The surface this binder covers is a mostly greasy patch with polar edges. One strand of the target supplies Val8, Met15, Gly17 and Val19, a second stretch supplies Phe73, Leu74, Pro76 and Phe78, and the acidic Glu22 and Glu24 lie in a loop to one side. The target is a SUEL-type lectin domain-containing protein from Poeciliinae, and the sequence here may be only one domain of it. The binder is a nanobody, a single antibody domain that grips with three loops, CDR1 to CDR3, helped here by its framework. No experiment stands behind what follows: the structures and every effect on binding are a model's predictions.

Target sequence: SSPTIRSVVACEESMAGLVCAENEPITVISATYGRSDQTTCSNGIPDDQTKNTDCAMKTNLVVQRIRRCEGQFLCPVFVSSSVFGDPCVGTYKYLEVKYICECE

Starting nanobody sequence: EVQLVESGGGLVQAGGSLRLFCAASGFTISNDLMAWLRQAPGKRREWVALINNGGTAQYADSVKDRFTISRDNAKNTVSLQMNSLKPEDTAIYFCARVNESNEILWGQGTQVTVSS

Backbone model:
């Protein structure tokens, strides 16, 4: 059967945790860094930092940074503009990663 | 020196509850990804729950809505509340820390046995 696509969202200055079973290595499908809605990662964040929802960056650079997790079963990714670049200064951003776990 | 120590395991009847604790010493967990994994007899170790440094949790489908992972950075501990336990939850439960360098520190494990 087809592997299940998993998704993780992590807010600015936290770690995204990609996780599979010990013998099912991670394969990254896509990754987006920015903001595409007002509610994700908004708890305790001023409204003026969540209003810009045209702040979504999905580039090879973001995916390429996440691909260091491929072949591992438990992989942290630190979420920061210092890692990915800043597509929109002043907006509180987040990372969304889609990945699969495959038995080998 | 640097270690994770689990506690709170034991024998419980199906439908019951247990709370596991993981205490870290020799380092602070504030910036780390913390996780619980489990290994049933004759099975491979499987992921159960994880919680990032910001407090966001993820759960395996088999335990979602029954288990809750929490962290207390001030006490340097992580806990796992396990409700509505089933015999298939019987396993050794391990606490793990993953740092920014992708280095994994494992605890020794605590046995949970769920009787029918």
């Amino acid at each position: 059967s087809s592997p299940t696509i998993r998704s993780v969202v992590a807010c600015e200055e936290s770690m995204a945790g990609l996780v599979c079973a010990e013998n099912e290595p991670i394969t990254v499908i896509s990754a987006t860094y920015g903001r595409s809605d007002q509610t994700t990662c908004s708890n305790g964040i001023p409204d003026d930092q969540t209003k810009n929802t045209d702040c979504a960056m999905k580039t090879n650079l973001v995916v390429q940074r996440i691909r260091r997790c491929e072949g591992q079963f438990l992989c942290p990714v630190f979420v920061s503009s210092s890692v990915f670049g800043d597509p929109c200064v002043g907006t509180y951003k987040y990372l969304e990663v889609k990945y699969i776990c495959e038995c080998e | 020196e640097v270690q994770l120590v689990e506690s709170g395991g034991g024998l419980v009847q199906a439908g019951g509850s247990l709370r596991l604790f993981c205490a870290a010493s020799g380092f602070t967990i504030s910036n780390d990804l913390m996780a619980w994994l489990r290994q049933a007899p004759g099975k491979r170790r499987e992921w159960v729950a994880l919680i990032n440094n910001g407090g966001t949790a993820q759960y395996a489908d088999s335990v979602k809505d029954r288990f809750t992972i929490s962290r207390d950075n001030a006490k340097n501990t992580v806990s796992l509340q396990m409700n509505s336990l089933k015999p298939e939850d019987t396993a050794i439960y391990f606490c793990a820390r993953v740092n920014e360098s992708n280095e994994i520190l494992w605890g020794q494990g605590t046995q949970v046995t769920v009787s029918s």

Residues are numbered sequentially along each chain, not by an antibody scheme. In the starting model, the binder's Leu50 and Trp47 pack on the target's Val19, the side chains of Asn52 and Asn53 hydrogen-bond to the backbone of Met15, and Val98, Asn102 and Ile104 in CDR3 meet the stretch from Gln72 to Pro76. Each design below alters the best design so far, which at first is this starting nanobody.

Leu33, in CDR1, sits under the middle of the interface and makes only light contact with the target's Met15, Gly17 and Leu74. In terms of binding, is the Leu33 to Val variant predicted to be an improvement or a regression over the best design so far?

A regression, by prediction, so the starting nanobody stays the best. The model gives no pose for Val33 that can be trusted, so its contacts can't be read. The likely reason is size: Val is also greasy but shorter, and may fill the space less well.

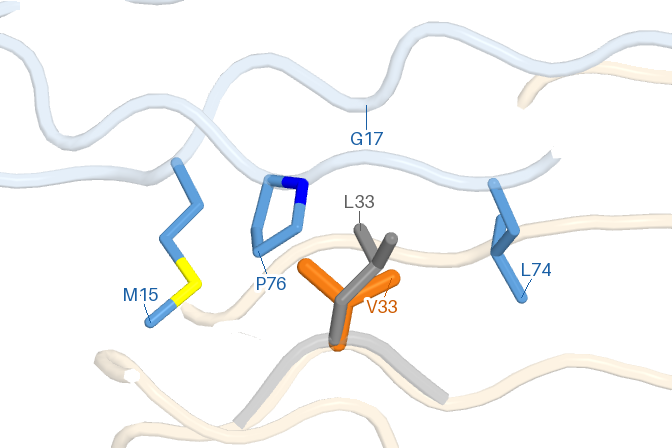
Leu33 to Val, with the variant laid onto the earlier design's pose, near the target's Met15, Gly17, Leu74 and Pro76; the old side chain is gray, the new one orange and the target's residues blue. These views use one predicted model apiece and draw its polar contacts as dashes; the text follows the consensus of the predictions, so the two can differ.

Asn52, in CDR2, uses its side chain to hydrogen-bond to the backbone of the target's Met15. Statement: Asn52 to Asp would impair recognition of the target. True?

True, according to the model: recognition would be impaired, and the swap is dropped. The pose is again too uncertain to show what Asp52 touches. Asp is almost the same size as Asn, so the negative charge it brings is the probable culprit.

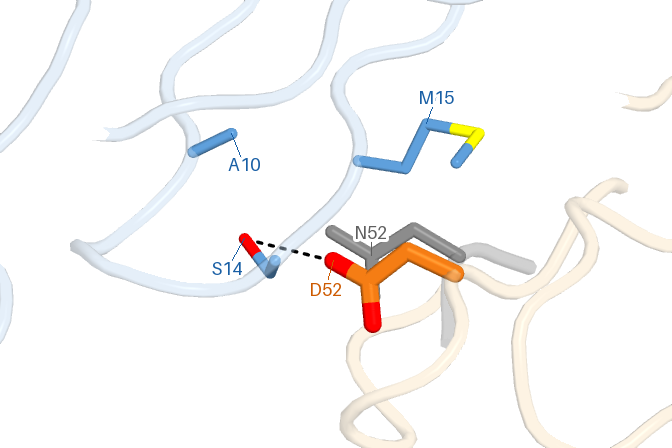
Asn52 to Asp, shown with the target's Ala10, Ser14 and Met15.

Glu100, in CDR3, packs against the target's Met15. Does the Glu100 to Arg variant still hold onto the target as well as before?

Yes, and even better, the model predicts, so Arg100 joins the best design so far. The new side chain keeps Met15 and also reaches Phe78, although Trp106 of the binder loses its contact with the target's Phe73. Arg is longer than Glu, which probably explains the added reach.

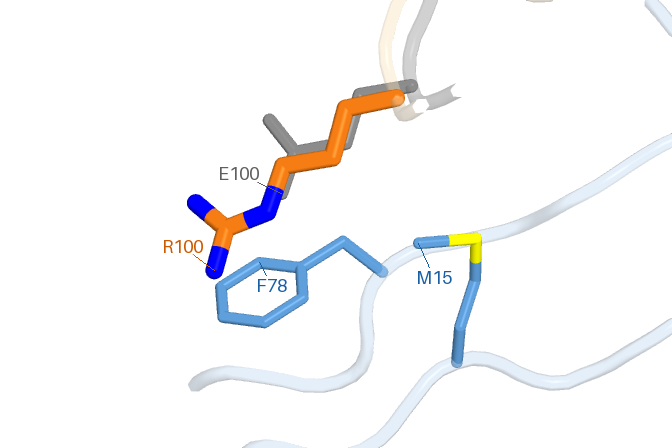
Glu100 to Arg, shown with the target's Met15 and Phe78.

The next design makes two swaps in CDR2. Gly54 only grazes the target's Ser14, while Gln58 packs on Val8 and hydrogen-bonds through its side chain to the backbone of Gly17. After Gly54 to Ile and Gln58 to Phe, how well does this binder bind?

Probably less well than before, so neither swap is kept. Ile54 now packs on Ser14 and Phe58 still packs on Val8, but the bond to Gly17 is gone. Phe's side chain can't form that bond, which may be the cost, though two swaps made together can't be judged separately.

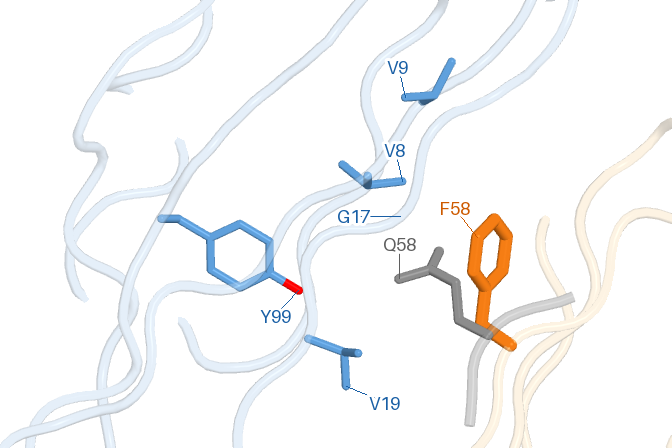
Gln58 to Phe, shown with the target's Val8, Val9, Gly17, Val19 and Tyr99.

Val98, in CDR3, packs on the target's Pro76. How does Val98 to Ala change affinity for the target?

It probably raises it, and Ala98 is carried forward. The smaller side chain touches both Leu74 and Pro76, and the binder's Trp106 is back against Phe73. Perhaps the slimmer residue lets its surroundings settle closer to the target.

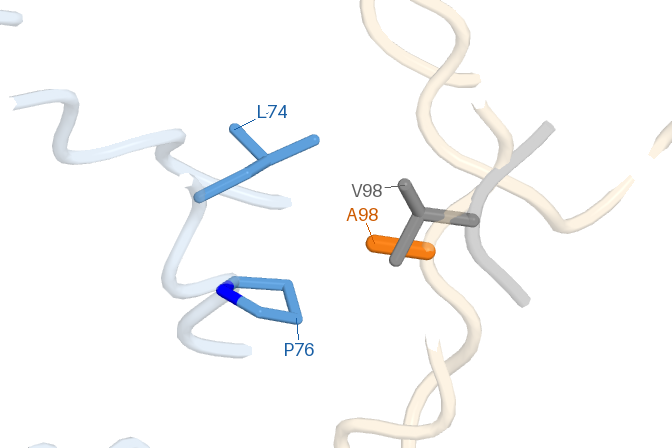
Val98 to Ala, shown with the target's Leu74 and Pro76.

Leu33 in CDR1 now packs on the target's Met15 and Leu74. In terms of binding, is the Leu33 to Ala variant an improvement or a regression over the best design so far?

A regression, and a large one by prediction; Leu33 stays. Ala33 still meets Met15 but no longer Leu74, and the binder's Leu50 loses its packing on Val19. Ala is much smaller than Leu, so a gap in the greasy contact is the likely trouble.

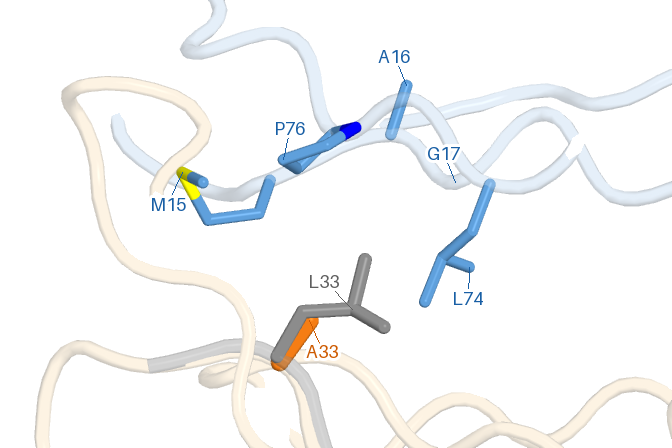
Leu33 to Ala, shown with the target's Met15, Ala16, Gly17, Leu74 and Pro76.

Asn53, in CDR2, hydrogen-bonds through its side chain to the backbone of the target's Glu13 and Met15, and packs on Ser14. Statement: Asn53 to Tyr would impair recognition of the target. True?

True: recognition is predicted to be badly impaired, and Asn53 is retained. The model finds no dependable placement for this variant, so nothing can be said of Tyr53's contacts. A bulky aromatic ring probably doesn't fit where a small amide made close polar contacts.

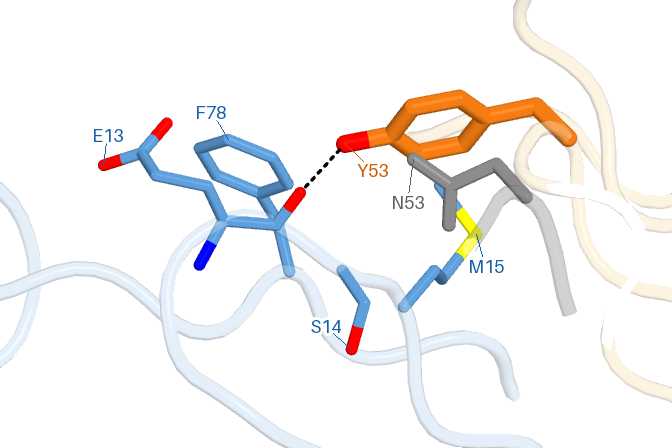
Asn53 to Tyr, shown with the target's Glu13, Ser14, Met15 and Phe78.

Gln58 in CDR2 comes up again, this time alone. In the best design so far it packs on the target's Val8, without the bond to Gly17 seen earlier. Does the Gln58 to Arg variant still hold onto the target as well as before?

Yes, and even better, by prediction, so Arg58 becomes part of the best design so far. It keeps Val8 while its side chain hydrogen-bonds to the backbone of Gly17 and to Tyr99. Arg is longer and has more hydrogen-bonding groups than Gln, a plausible source of the gain.

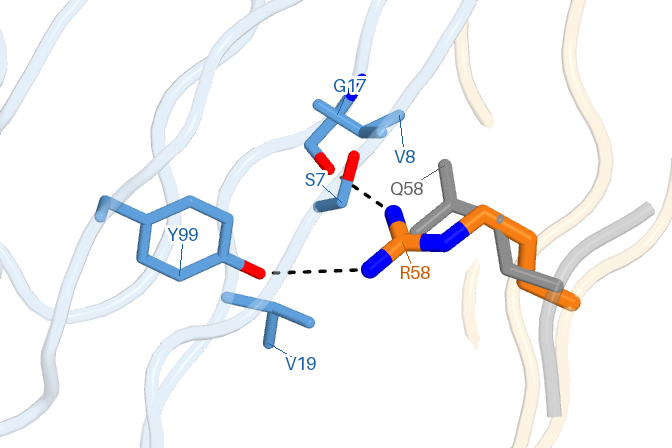
Gln58 to Arg, shown with the target's Ser7, Val8, Gly17, Val19 and Tyr99.

Asn52 in CDR2 still bonds through its side chain to the backbone of the target's Met15, and packs on that residue too. After Asn52 to Gly, how well does this binder bind?

Probably much less well than before, so Asn52 remains. Gly52 hardly meets Met15, and the binder's Leu33 drops its contact with Gly17. Gly has no side chain with which to make the lost bond, which is the simplest explanation.

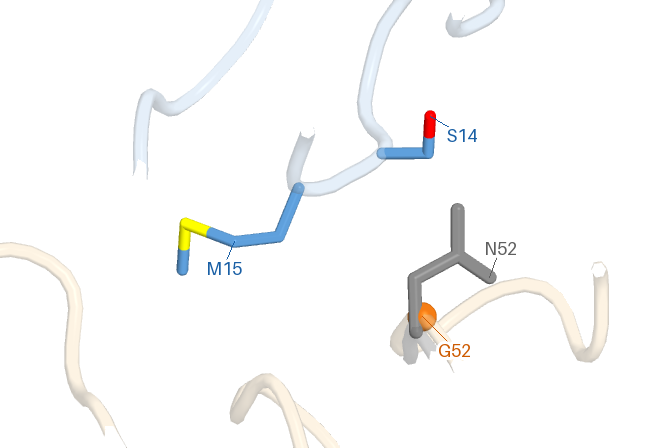
Asn52 to Gly, shown with the target's Ser14 and Met15.

Now two larger residues go in together. Leu50, in CDR2, packs on the target's Gly17 and Val19; Asn102, in CDR3, packs on Arg68 and Pro76 and hydrogen-bonds to Gln72. How does the pair Leu50 to Trp and Asn102 to Phe change affinity for the target?

It probably lowers it, and both swaps are set aside. Trp50 packs on Val8 and Gly17 and bonds to the backbone of Gly17, while Phe102 spreads over Arg65, Arg68, Cys69, Cys75 and Pro76. Against that, the contacts with Val19 and Gln72 are lost, as is Arg58's bond to Gly17. The contacts alone don't settle why the pair fares worse, or which swap is to blame.

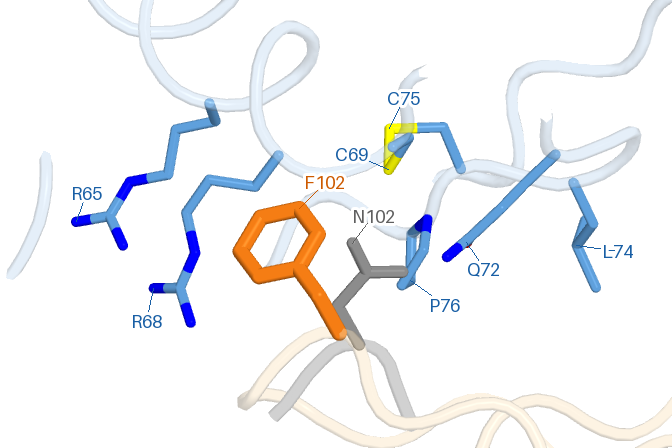
Asn102 to Phe, shown with the target's Arg65, Arg68, Cys69, Gln72, Leu74, Cys75 and Pro76.

Leu50, packed on the target's Gly17 and Val19, is next changed by itself. In terms of binding, is the Leu50 to Arg variant an improvement or a regression over the best design so far?

A regression, predicted to be large, so Leu50 stays. No reliable pose emerges, and Arg50's contacts remain unknown. A charged side chain in a spot where Leu met greasy Val19 is the likely problem.

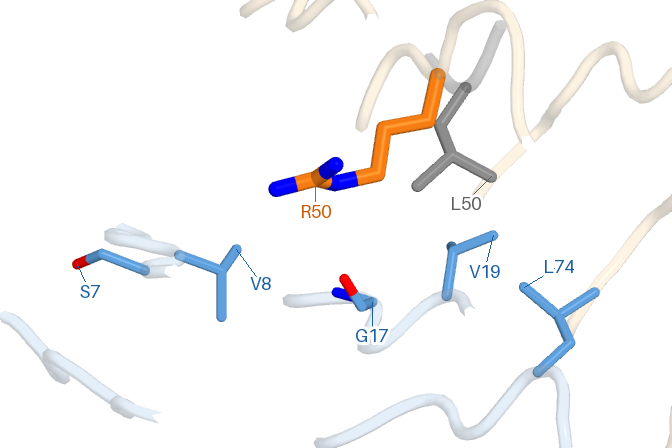
Leu50 to Arg, shown with the target's Ser7, Val8, Gly17, Val19 and Leu74.

Another pair in CDR2: Leu50 packs on the target's Gly17 and Val19, and Arg58 packs on Val8 and bonds to Tyr99 and the backbone of Gly17. Statement: Leu50 to Glu together with Arg58 to Gln would impair recognition of the target. True?

True, and severely, in the model's estimate; the best design so far is unchanged. Glu50 bonds to the backbone of Gly17 and packs there, but Val19 is lost. Gln58 only skims Ser7, Val8 and Val9. Less greasy packing and fewer polar bonds may both contribute, and this design can't separate them.

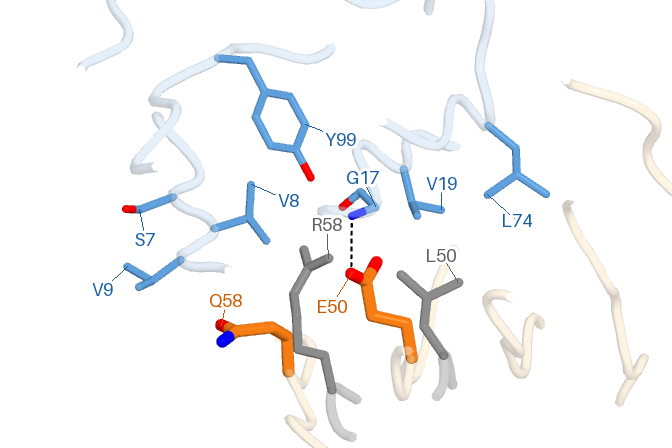
Leu50 to Glu and Arg58 to Gln, shown with the target's Ser7, Val8, Val9, Gly17, Val19, Leu74 and Tyr99.

Leu50 again, with the same packing on the target's Gly17 and Val19. Does the Leu50 to Phe variant still hold onto the target as well as before?

No, it is predicted to hold on far less well, and Leu50 is kept. Phe50 itself still packs on Gly17 and Val19. Around it, though, Leu33 loses Gly17 and Pro76, and Arg58 loses Val8. The larger ring may be pushing its neighbours out of place.

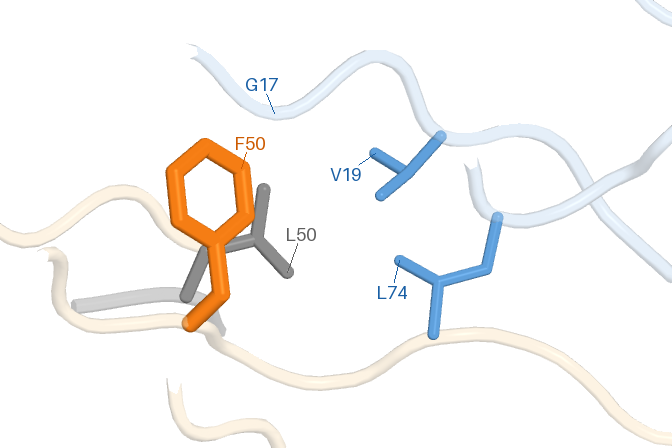
Leu50 to Phe, shown with the target's Gly17, Val19 and Leu74.

The next pair spans two loops. Gly54, in CDR2, has no steady contact with the target, and Ile104, in CDR3, packs on Leu74. After Gly54 to Ala and Ile104 to Lys, how well does this binder bind?

Probably better than before, so both swaps enter the best design so far. Ala54 just brushes Ser14. Lys104 still packs on Leu74 and adds side-chain hydrogen bonds to Gln72 and to the backbone of Leu74, while Leu33 gives up Met15. The new polar bonds suggest that Lys104 matters more, but the swaps were never tried apart.

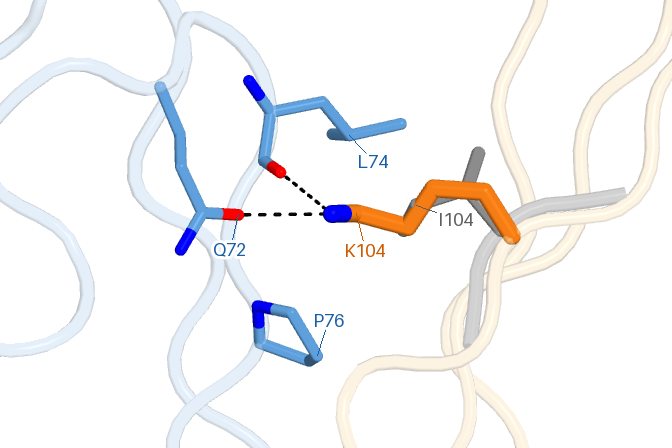
Ile104 to Lys, shown with the target's Gln72, Leu74 and Pro76.

Leu50 now packs on the target's Val19. How does Leu50 to Glu, this time without any change at position 58, alter affinity for the target?

It probably lowers it, so Leu50 stays. Glu50 packs on Gly17 and leaves Val19. An acidic side chain is a poor partner for greasy Val19, which likely accounts for the loss.

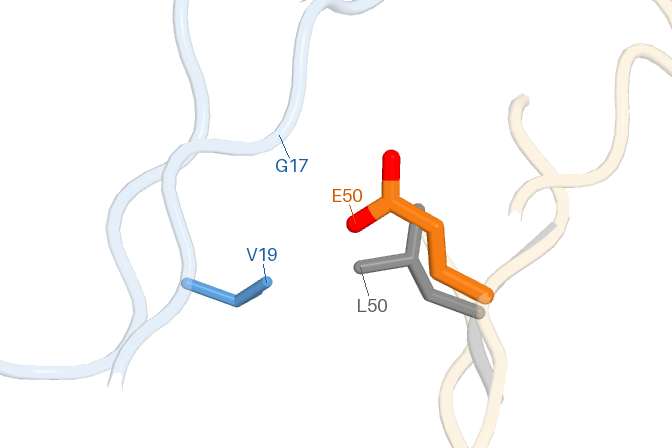
Leu50 to Glu, shown with the target's Gly17 and Val19.

Leu33 to Ala returns, in a binder that has changed since it was last tried. Leu33 now packs on the target's Gly17 and Pro76. In terms of binding, is this variant an improvement or a regression over the best design so far?

A regression, once more a large one by prediction, and Leu33 remains. This time the model can't place the variant with confidence, so the new contacts are unknown. Lost greasy bulk is again the likely reason.

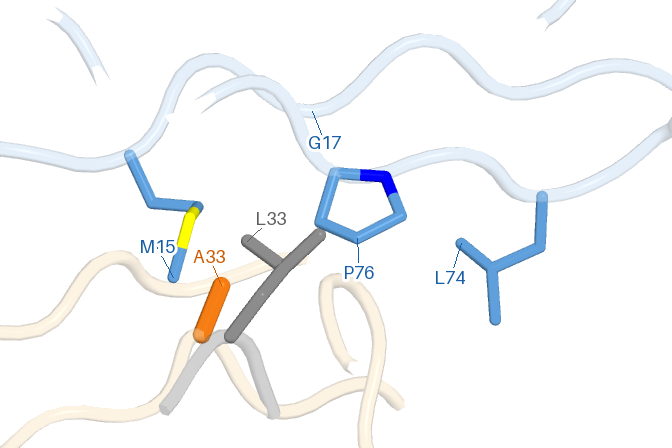
Leu33 to Ala, with the variant laid onto the earlier design's pose, near the target's Met15, Gly17, Leu74 and Pro76.

Two CDR3 positions change together. Arg100 packs on the target's Met15 and Phe78, and its backbone hydrogen-bonds to Arg68; Lys104 packs on Leu74 and bonds to Gln72 and the backbone of Leu74. Statement: Arg100 to Leu with Lys104 to Glu would impair recognition of the target. True?

True: the predicted loss is large, and Arg100 and Lys104 both stay. With no trustworthy pose, the contacts of Leu100 and Glu104 can't be described. The pair removes two positive charges and adds a negative one, which may be what hurts, but the blame can't be divided.

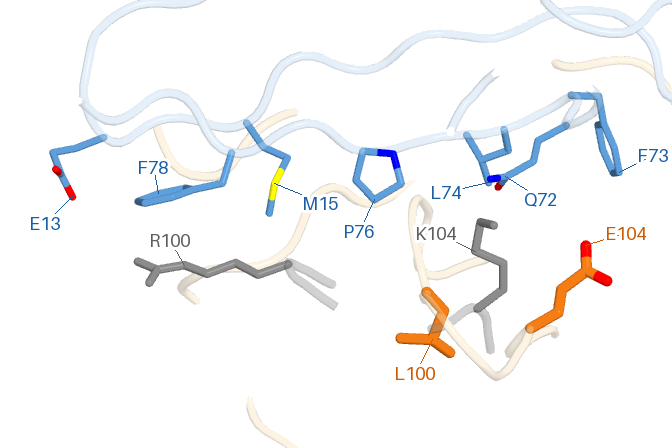
Arg100 to Leu and Lys104 to Glu, with the variant laid onto the earlier design's pose, near the target's Glu13, Met15, Gln72, Phe73, Leu74, Pro76 and Phe78.

One more pair brings in two aromatic residues. Leu33 packs on the target's Gly17 and Pro76, and Asn102 packs on Pro76 and hydrogen-bonds to Gln72. Does the variant with Leu33 to Tyr and Asn102 to Trp still hold onto the target as well as before?

No, it is expected to hold on far less well, and neither swap is kept. The model reaches no firm pose, so the new contacts are unknown. Both residues are much bulkier than those they replace, and crowding is a fair guess, without showing which one does the harm.

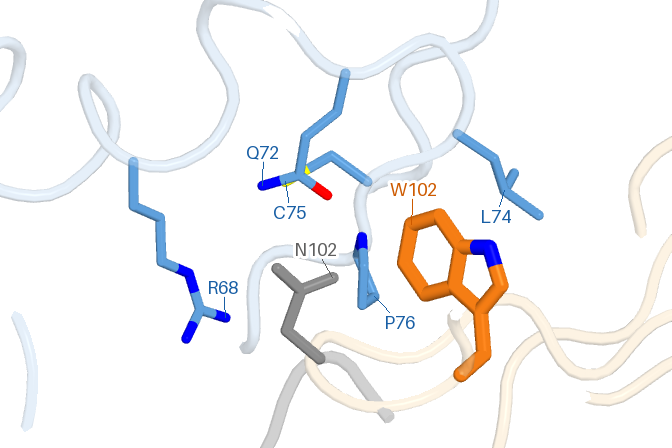
Asn102 to Trp, with the variant laid onto the earlier design's pose, near the target's Arg68, Gln72, Leu74, Cys75 and Pro76.

The overall best is therefore the design carrying Ala54, Arg58, Ala98, Arg100 and Lys104. It is predicted to bind far better than the starting nanobody, and the model is confident of its interface.

Final nanobody sequence: EVQLVESGGGLVQAGGSLRLFCAASGFTISNDLMAWLRQAPGKRREWVALINNAGTARYADSVKDRFTISRDNAKNTVSLQMNSLKPEDTAIYFCARANRSNEKLWGQGTQVTVSS

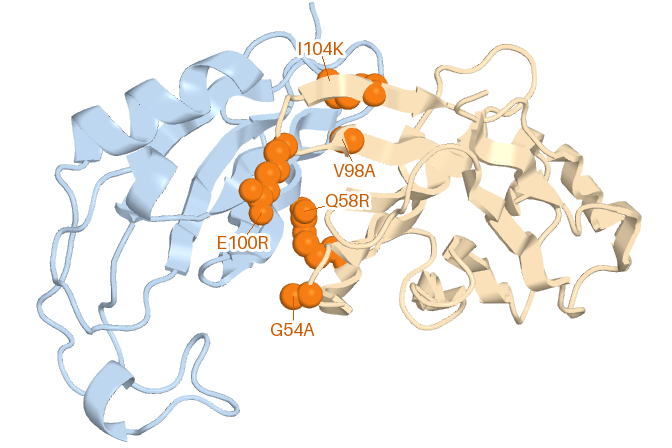
The whole final complex, with the target in pale blue, the nanobody in pale orange and the side chains that differ from the start as orange spheres.

What, then, does this target want from a binder? At the centre, the predictions favor Leu at positions 33 and 50, facing the greasy surface around Gly17, Val19 and Pro76. At 33, smaller Val and Ala both lose ground, and Tyr fails in company with another swap. At 50, Arg, Glu and Phe each do worse alone, so neither charge nor an aromatic ring suits the spot; Trp was tried only in a losing pair.

Beside that core, the target's strand offers backbone for side chains to bond with. Asn52 and Asn53 do this well in the model, and the advice is to leave them: Asp or Gly at 52 and Tyr at 53 are all predicted to weaken binding. At 58, a long side chain that can both pack and bond is favored, with Arg ahead of Gln.

In CDR3, the predictions favor a small Ala at 98 and a long Arg at 100, reaching Met15 and Phe78. Lys at 104 looks useful for its bonds near Gln72 and Leu74, though it arrived along with Ala54, whose own effect is unknown. Asn102 is best kept for its bond to Gln72, with the caution that its aromatic replacements were tested only alongside other swaps. At the edge, Arg44 and Arg45 form salt bridges with the acidic Glu24 and Glu22 in the final model. No design altered them, so their value is inferred from charge alone.